Engineer: How does a binder grip a mostly helical surface where small side chains lie among aromatic and charged ones? It has to cover the greasy parts without stranding polar groups. The target is a TrpR like protein, YerC/YecD, from the Parcubacteria group, and the binder is a nanobody, numbered sequentially rather than by an antibody scheme.

Target: MPRSKPQHMSLQERNKLLEEFWITLALLKNKNSIRNFLKDLLSETEAVMLARRLKIAELIHAGWSYDKIERKMHTSPATIASVHAWLDGGFGGYLESIMKLKEWKRERDRRGGADTKN

Starting nanobody: QVQLQESGGGLVQPGGSLRLSCAASGRISSILAMSWFRQAPGKEREFVAVALWSGGNTFYADSVQGRFTVSRDDAKNTVYLQMNSLKPEDTAVYYCAIITPDSPFPDYDYWGQGTQVTVSA

Analyst: Every structure and outcome here is a prediction, not a laboratory measurement. The starting design lays framework residues F37 and F47 against target A78 and P77, while its three binding loops, the CDRs, reach along the helix toward target W86 and G89. It remains the working design until a candidate outperforms it.

Engineer: Would L to M at position 32, S to T at 54, F to D at 59 and Y to W at 108 hurt its grip?

Analyst: No, predicted binding holds steady. M32 still covers target W86 and G89. W108 gains a hydrogen bond to target A78's backbone, but T54 loses one to D88's, and D59 gives up target H84. Gains and losses may cancel.

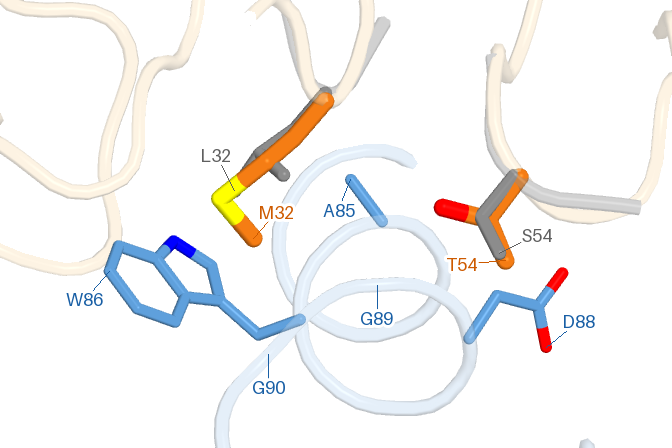
L to M at 32 and S to T at 54 near target W86, D88 and G89, with old side chains gray, new ones orange and target residues blue. These views use one predicted model apiece and draw its polar contacts as dashes; the description keeps to bonds found in a majority of the models.

Engineer: Is binding worse or better with L to V at position 52, F to L at 59, P to Y at 104 and Y to L at 108?

Analyst: Worse, in the prediction, with no reliable placement. L52, F59 and Y108 lay against target H84, A85, Y66 and A78; shrinking all three may leave gaps.

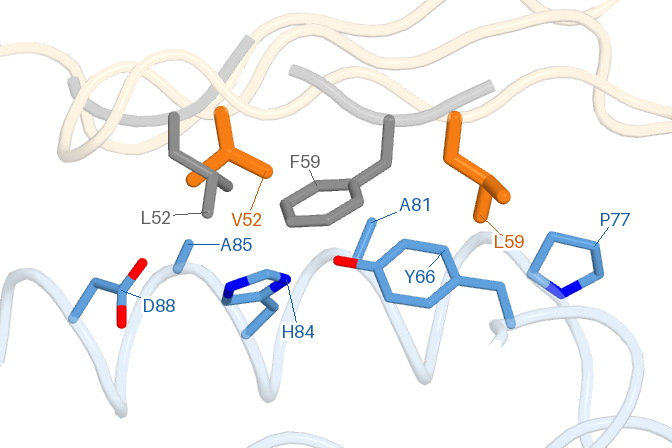
L to V at 52 and F to L at 59 near target Y66, H84 and A85.

Engineer: Good or bad for binding: W to S at position 53, I to E at 99 and D to R at 107?

Analyst: Bad, as modelled. The mutations remove I99's contact with target S82 and W86 and D107's salt bridge to target R53. With the pose uncertain, the cause is unclear.

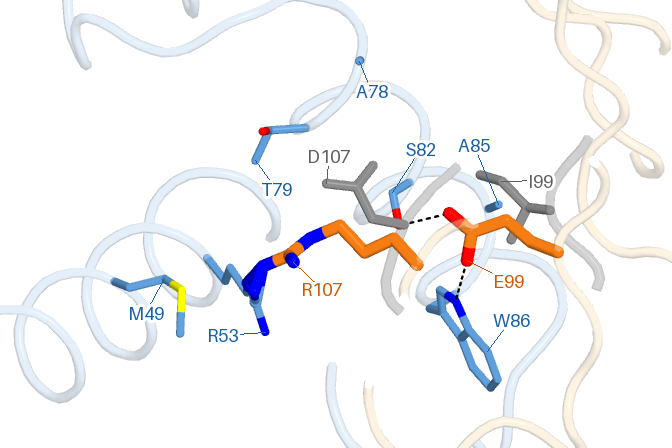
I to E at 99 and D to R at 107 near target R53, S82 and W86.

Engineer: Is binding preserved, improved or reduced following L to Q at position 32, S to Y at 54, I to T at 99 and P to Q at 106?

Analyst: Greatly reduced, the prediction says, and no pose is convincing. L32, I99 and P106 all touched target W86, so making them polar together plausibly strips that ring's hydrophobic cover.

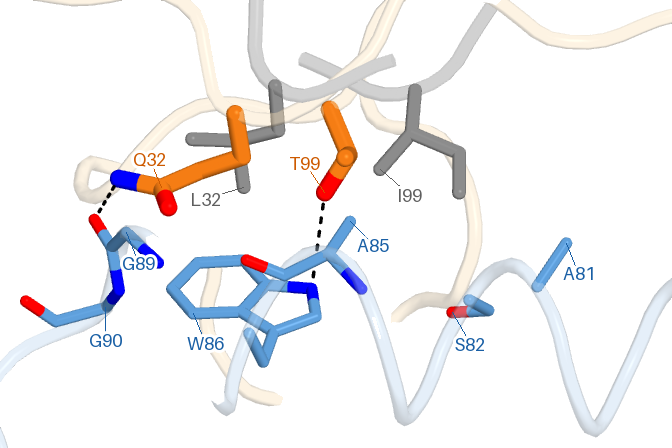
L to Q at 32 and I to T at 99 near target S82, W86 and G89.

Engineer: Characterise the outcome of A to L at position 33, P to G at 106 and D to R at 107.

Analyst: Essentially unchanged predicted binding. L33 reaches target A81 and A85, G106 keeps the backbone hydrogen bond to target S82, and binder F105 finds target W22. That may offset losing the salt bridge and placing R107 beside the like-charged target R3.

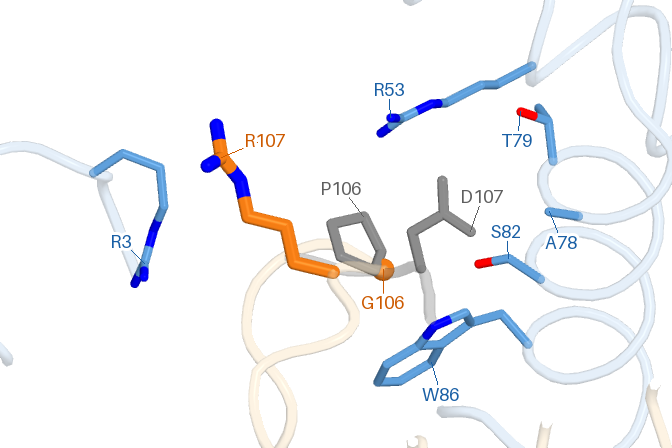
P to G at 106 and D to R at 107 near target R3, R53 and S82.

Engineer: Would V to K at position 50, I to L at 99 and T to I at 100 weaken binding?

Analyst: Yes, severely, with no dependable predicted pose. V50 sat against target A81, whose methyl group offers a lysine's charge nothing. That is a suspect, though not an isolated one.

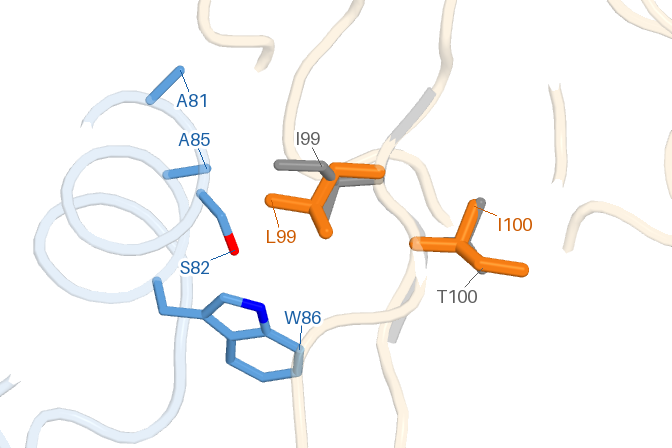
I to L at 99 and T to I at 100, overlaid on the earlier pose, near target S82 and W86.

Engineer: Worse or better with N to R at position 57, P to R at 101 and P to M at 106?

Analyst: Neither, as computed. R101 hydrogen-bonds to the backbone of target G89 and G90. M106 spreads over target R53, S82, V83 and W86 but loses the backbone bond to S82. More contact brings no clear gain.

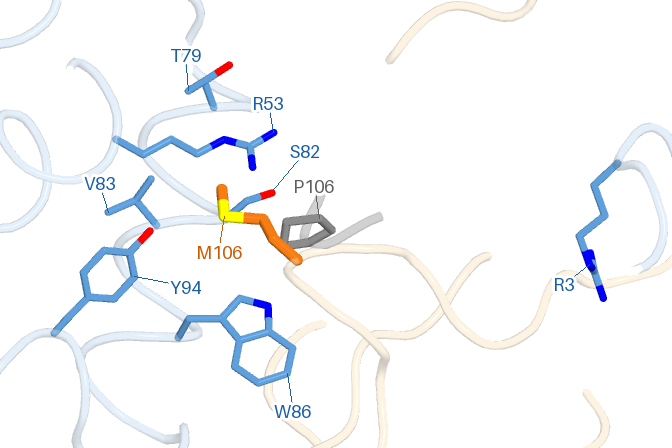
P to M at 106 near target R53, S82, V83 and W86.

Engineer: Good or bad: F to Y at position 59, I to L at 99 and Y to R at 108?

Analyst: Neither, by prediction. The pose shifts, with L99 retaining target S82 and W86, Y59 keeping only Y66, and R108 moving from A78 to W86. Binder P101 settles against that ring as P106 leaves it, perhaps an even trade.

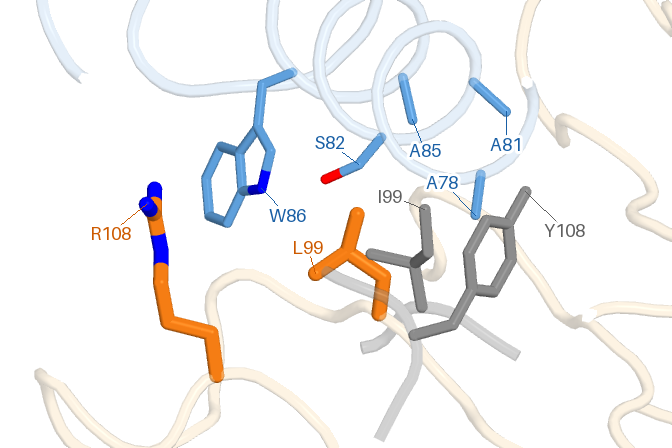
I to L at 99 and Y to R at 108 near target A78, S82 and W86.

Engineer: Is binding preserved, improved or reduced after L to E at position 52, F to Y at 59 and P to Q at 104?

Analyst: Reduced, and the model cannot place the binder securely. Y59 was tolerated in the previous candidate. E52 is likelier trouble, putting an acid near target D88 where leucine covered H84 and A85, although Q104 may contribute.

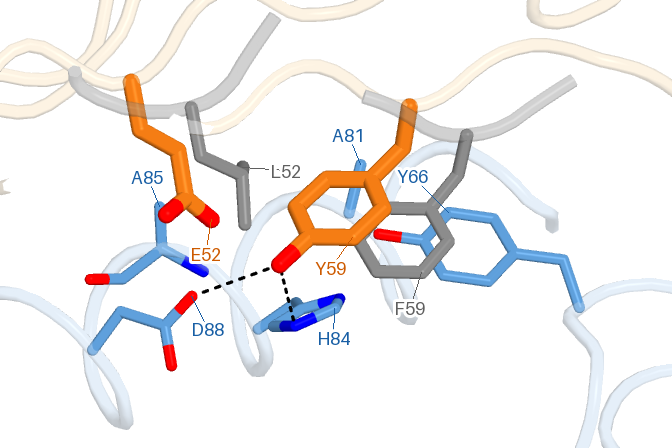
L to E at 52 and F to Y at 59 near target Y66, H84 and D88.

Engineer: Characterise A to S at position 33, I to M at 99 and F to I at 105.

Analyst: Impaired predicted binding, with an unsettled pose. A33 only grazed target A85, F105 had no steady partner, and methionine keeps position 99 hydrophobic, so the contacts don't explain it.

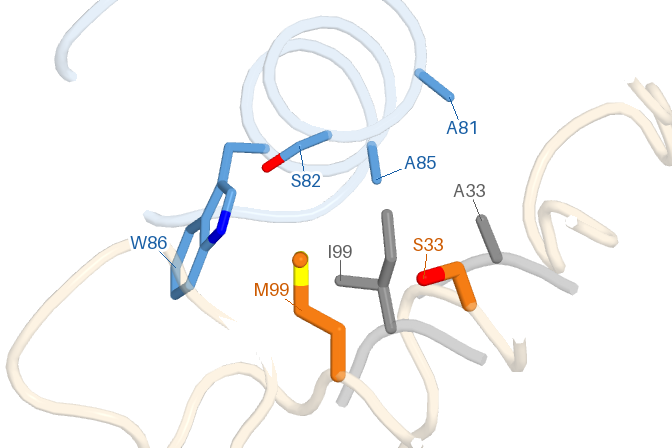
I to M at 99 and A to S at 33 near target S82, A85 and W86.

Engineer: Would N to R at position 57, P to K at 101, F to W at 105 and D to R at 107 hurt the grip?

Analyst: No, they are predicted to improve it, and all four enter the working design. K101 hydrogen-bonds to target G90's backbone and lies against F91, while W105 meets target W22. R107 trades the salt bridge for hydrogen bonds to target S82 and contact with W86, despite the like charge of target R53. R57 only brushes target H84. The wider CDR3 footprint may be what helps.

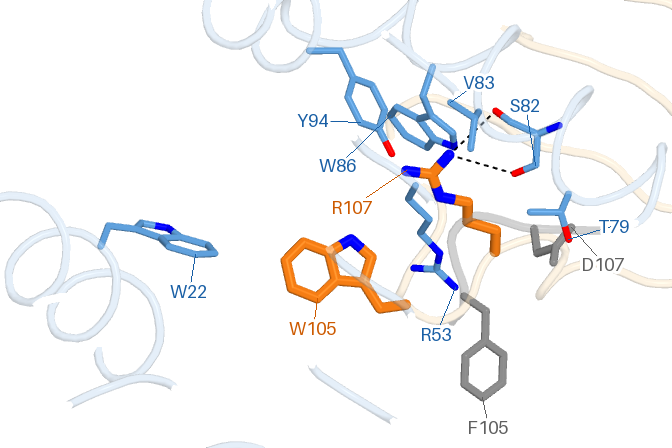
D to R at 107 and F to W at 105 near target W22, R53, S82 and W86.

Engineer: Worse or better with S to R at position 30, W to S at 53, K to P at 101 and W to F at 105?

Analyst: Worse, as modelled. P101 loses the bond to target G90 and R107 leaves target W86, although R30 bonds to target G89's backbone and F105 touches L18 and W22. Both candidates with binder S53 fare worse, so that tryptophan might support its loop without steadily touching the target.

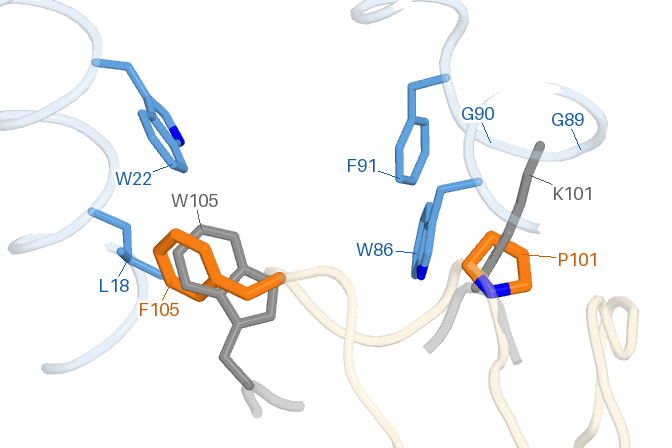
K to P at 101 and W to F at 105 near target W22, G90 and F91.

Engineer: Good or bad: A to L at position 33, I to E at 99 and S to D at 103?

Analyst: Good, by prediction, and all three join the working design. In a shifted pose, L33 fills space against target S82 and A85, and D103 forms a salt bridge with target R14. E99 replaces nonpolar contact with hydrogen bonds to target S82 and W86, whose hydroxyl and ring NH suit a carboxylate. E99 also appeared in a poorer candidate, so its value probably depends on its surroundings.

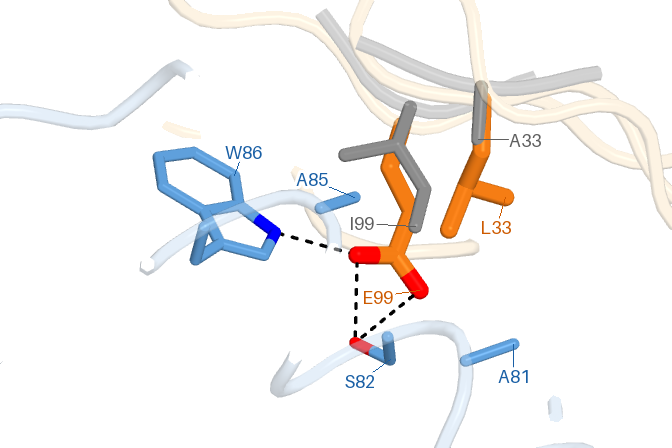
I to E at 99 and A to L at 33 near target S82, A85 and W86.

Engineer: Is binding preserved, improved or reduced following G to S at position 56, F to N at 59 and P to G at 106?

Analyst: Improved in the prediction, so the working design takes all three. N59 keeps target Y66, while S56 and G106 have no steady partners. Binder P104 gains target F91 and D103's salt bridge disappears. Glycine may let CDR3 settle differently, but the contacts explain little.

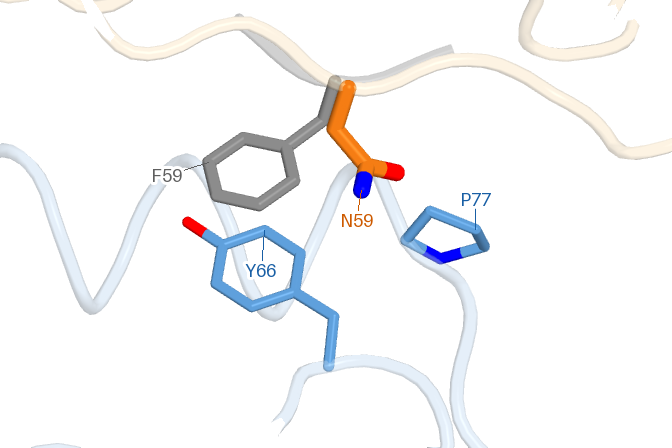
F to N at 59 near target Y66 and P77.

Engineer: Characterise L to M at position 32, L to F at 33, S to H at 54 and R to Y at 57.

Analyst: Heavily impaired predicted binding, with no trustworthy pose. In the working design, S54 hydrogen-bonds to target D88 and R57 forms a salt bridge with it. Both are replaced, and F33 may crowd target S82 and A85.

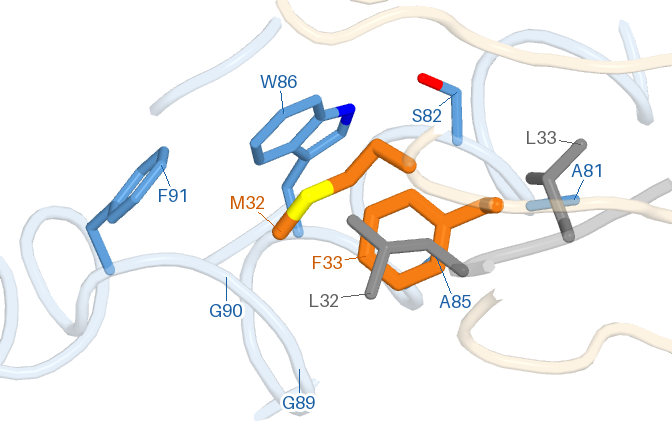
L to F at 33 and L to M at 32 near target S82, A85 and W86.

Engineer: Would E to D at position 99, R to Y at 107 and Y to R at 108 hurt binding?

Analyst: Yes, sharply, and the computed placement becomes unreliable. Aspartate may be too short to reach target S82 and W86. R107 lay against that tryptophan, and Y108 hydrogen-bonded to target R53, which an arginine could repel.

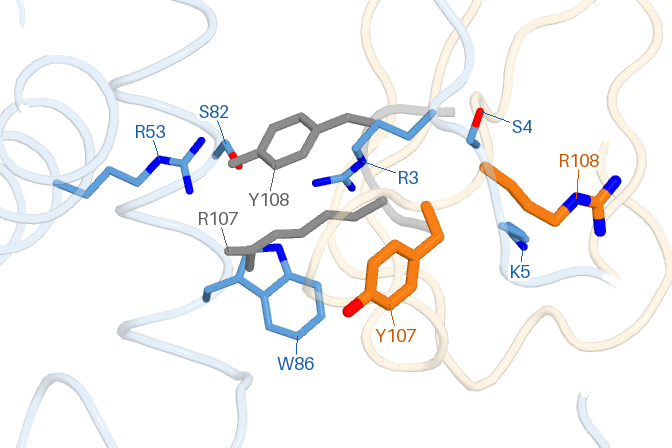
R to Y at 107 and Y to R at 108, overlaid on the earlier pose, near target R53 and W86.

Engineer: Worse or better with L to Y at position 32, E to R at 99, P to G at 104 and G to A at 106?

Analyst: Far worse, as predicted, without a credible pose. L32, E99 and P104 all met target W86. Adding bulk, reversing a charge and removing proline's ring together probably disrupts that fit.

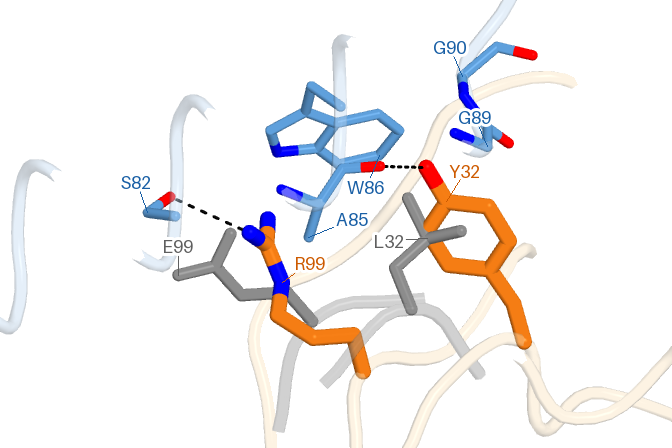
L to Y at 32 and E to R at 99 near target S82, W86 and G89.

Engineer: Good or bad: N to F at position 59, E to L at 99 and D to S at 109?

Analyst: Very bad, the model suggests. F59 still meets target Y66, and S109 loses only a glancing touch on target K5. L99 contacts target S82 and W86 without hydrogen bonds, and R107 leaves W86. Leucine was tolerated earlier, so the remodelled interface may now depend on those bonds.

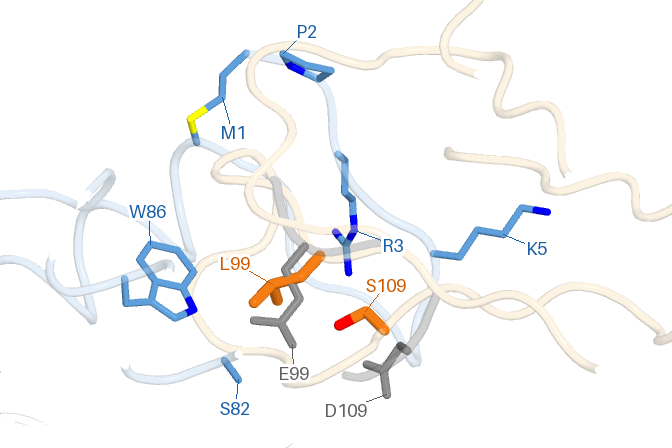
E to L at 99 and D to S at 109 near target K5, S82 and W86.

Engineer: Which design comes out best, and what does this target want?

Analyst: The working design that acquired S56, N59 and G106. Its predicted binding is far better than the start's, though the interface is only moderately confident.

Final nanobody: QVQLQESGGGLVQPGGSLRLSCAASGRISSILLMSWFRQAPGKEREFVAVALWSGSRTNYADSVQGRFTVSRDDAKNTVYLQMNSLKPEDTAVYYCAIETKDDPWGRYDYWGQGTQVTVSA

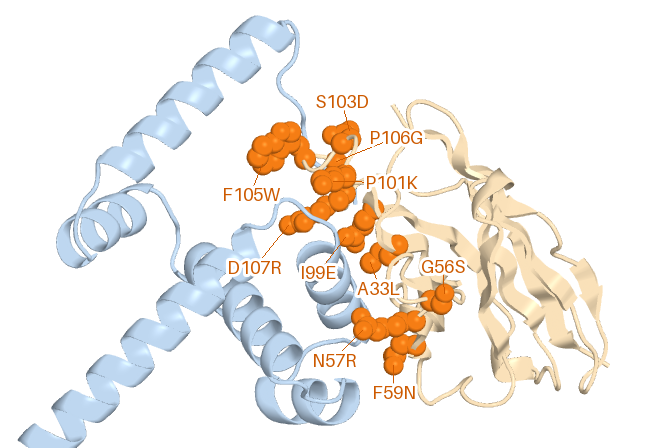
The final complex, with the target pale blue, the binder pale orange and side chains that differ from the start as orange spheres.

Analyst: The predictions favor nonpolar side chains at binder positions 33, 37, 47, 50 and 52 along the target helix from P77 to A85. They favor surrounding target W86 with L32, P104 and R107, with E99 accepting hydrogen bonds from it and S82. At the edges, S54 and R57 pair with target D88, K101 with G90's backbone, Y108 with R53, and an aromatic at 105 with L18 and W22.

They disfavor candidates with charges at 50 or 52, with target D88's partners removed, or with the established E99 shortened, reversed in charge or made nonpolar. Since mutations always come in groups, these preferences are inferences about combinations.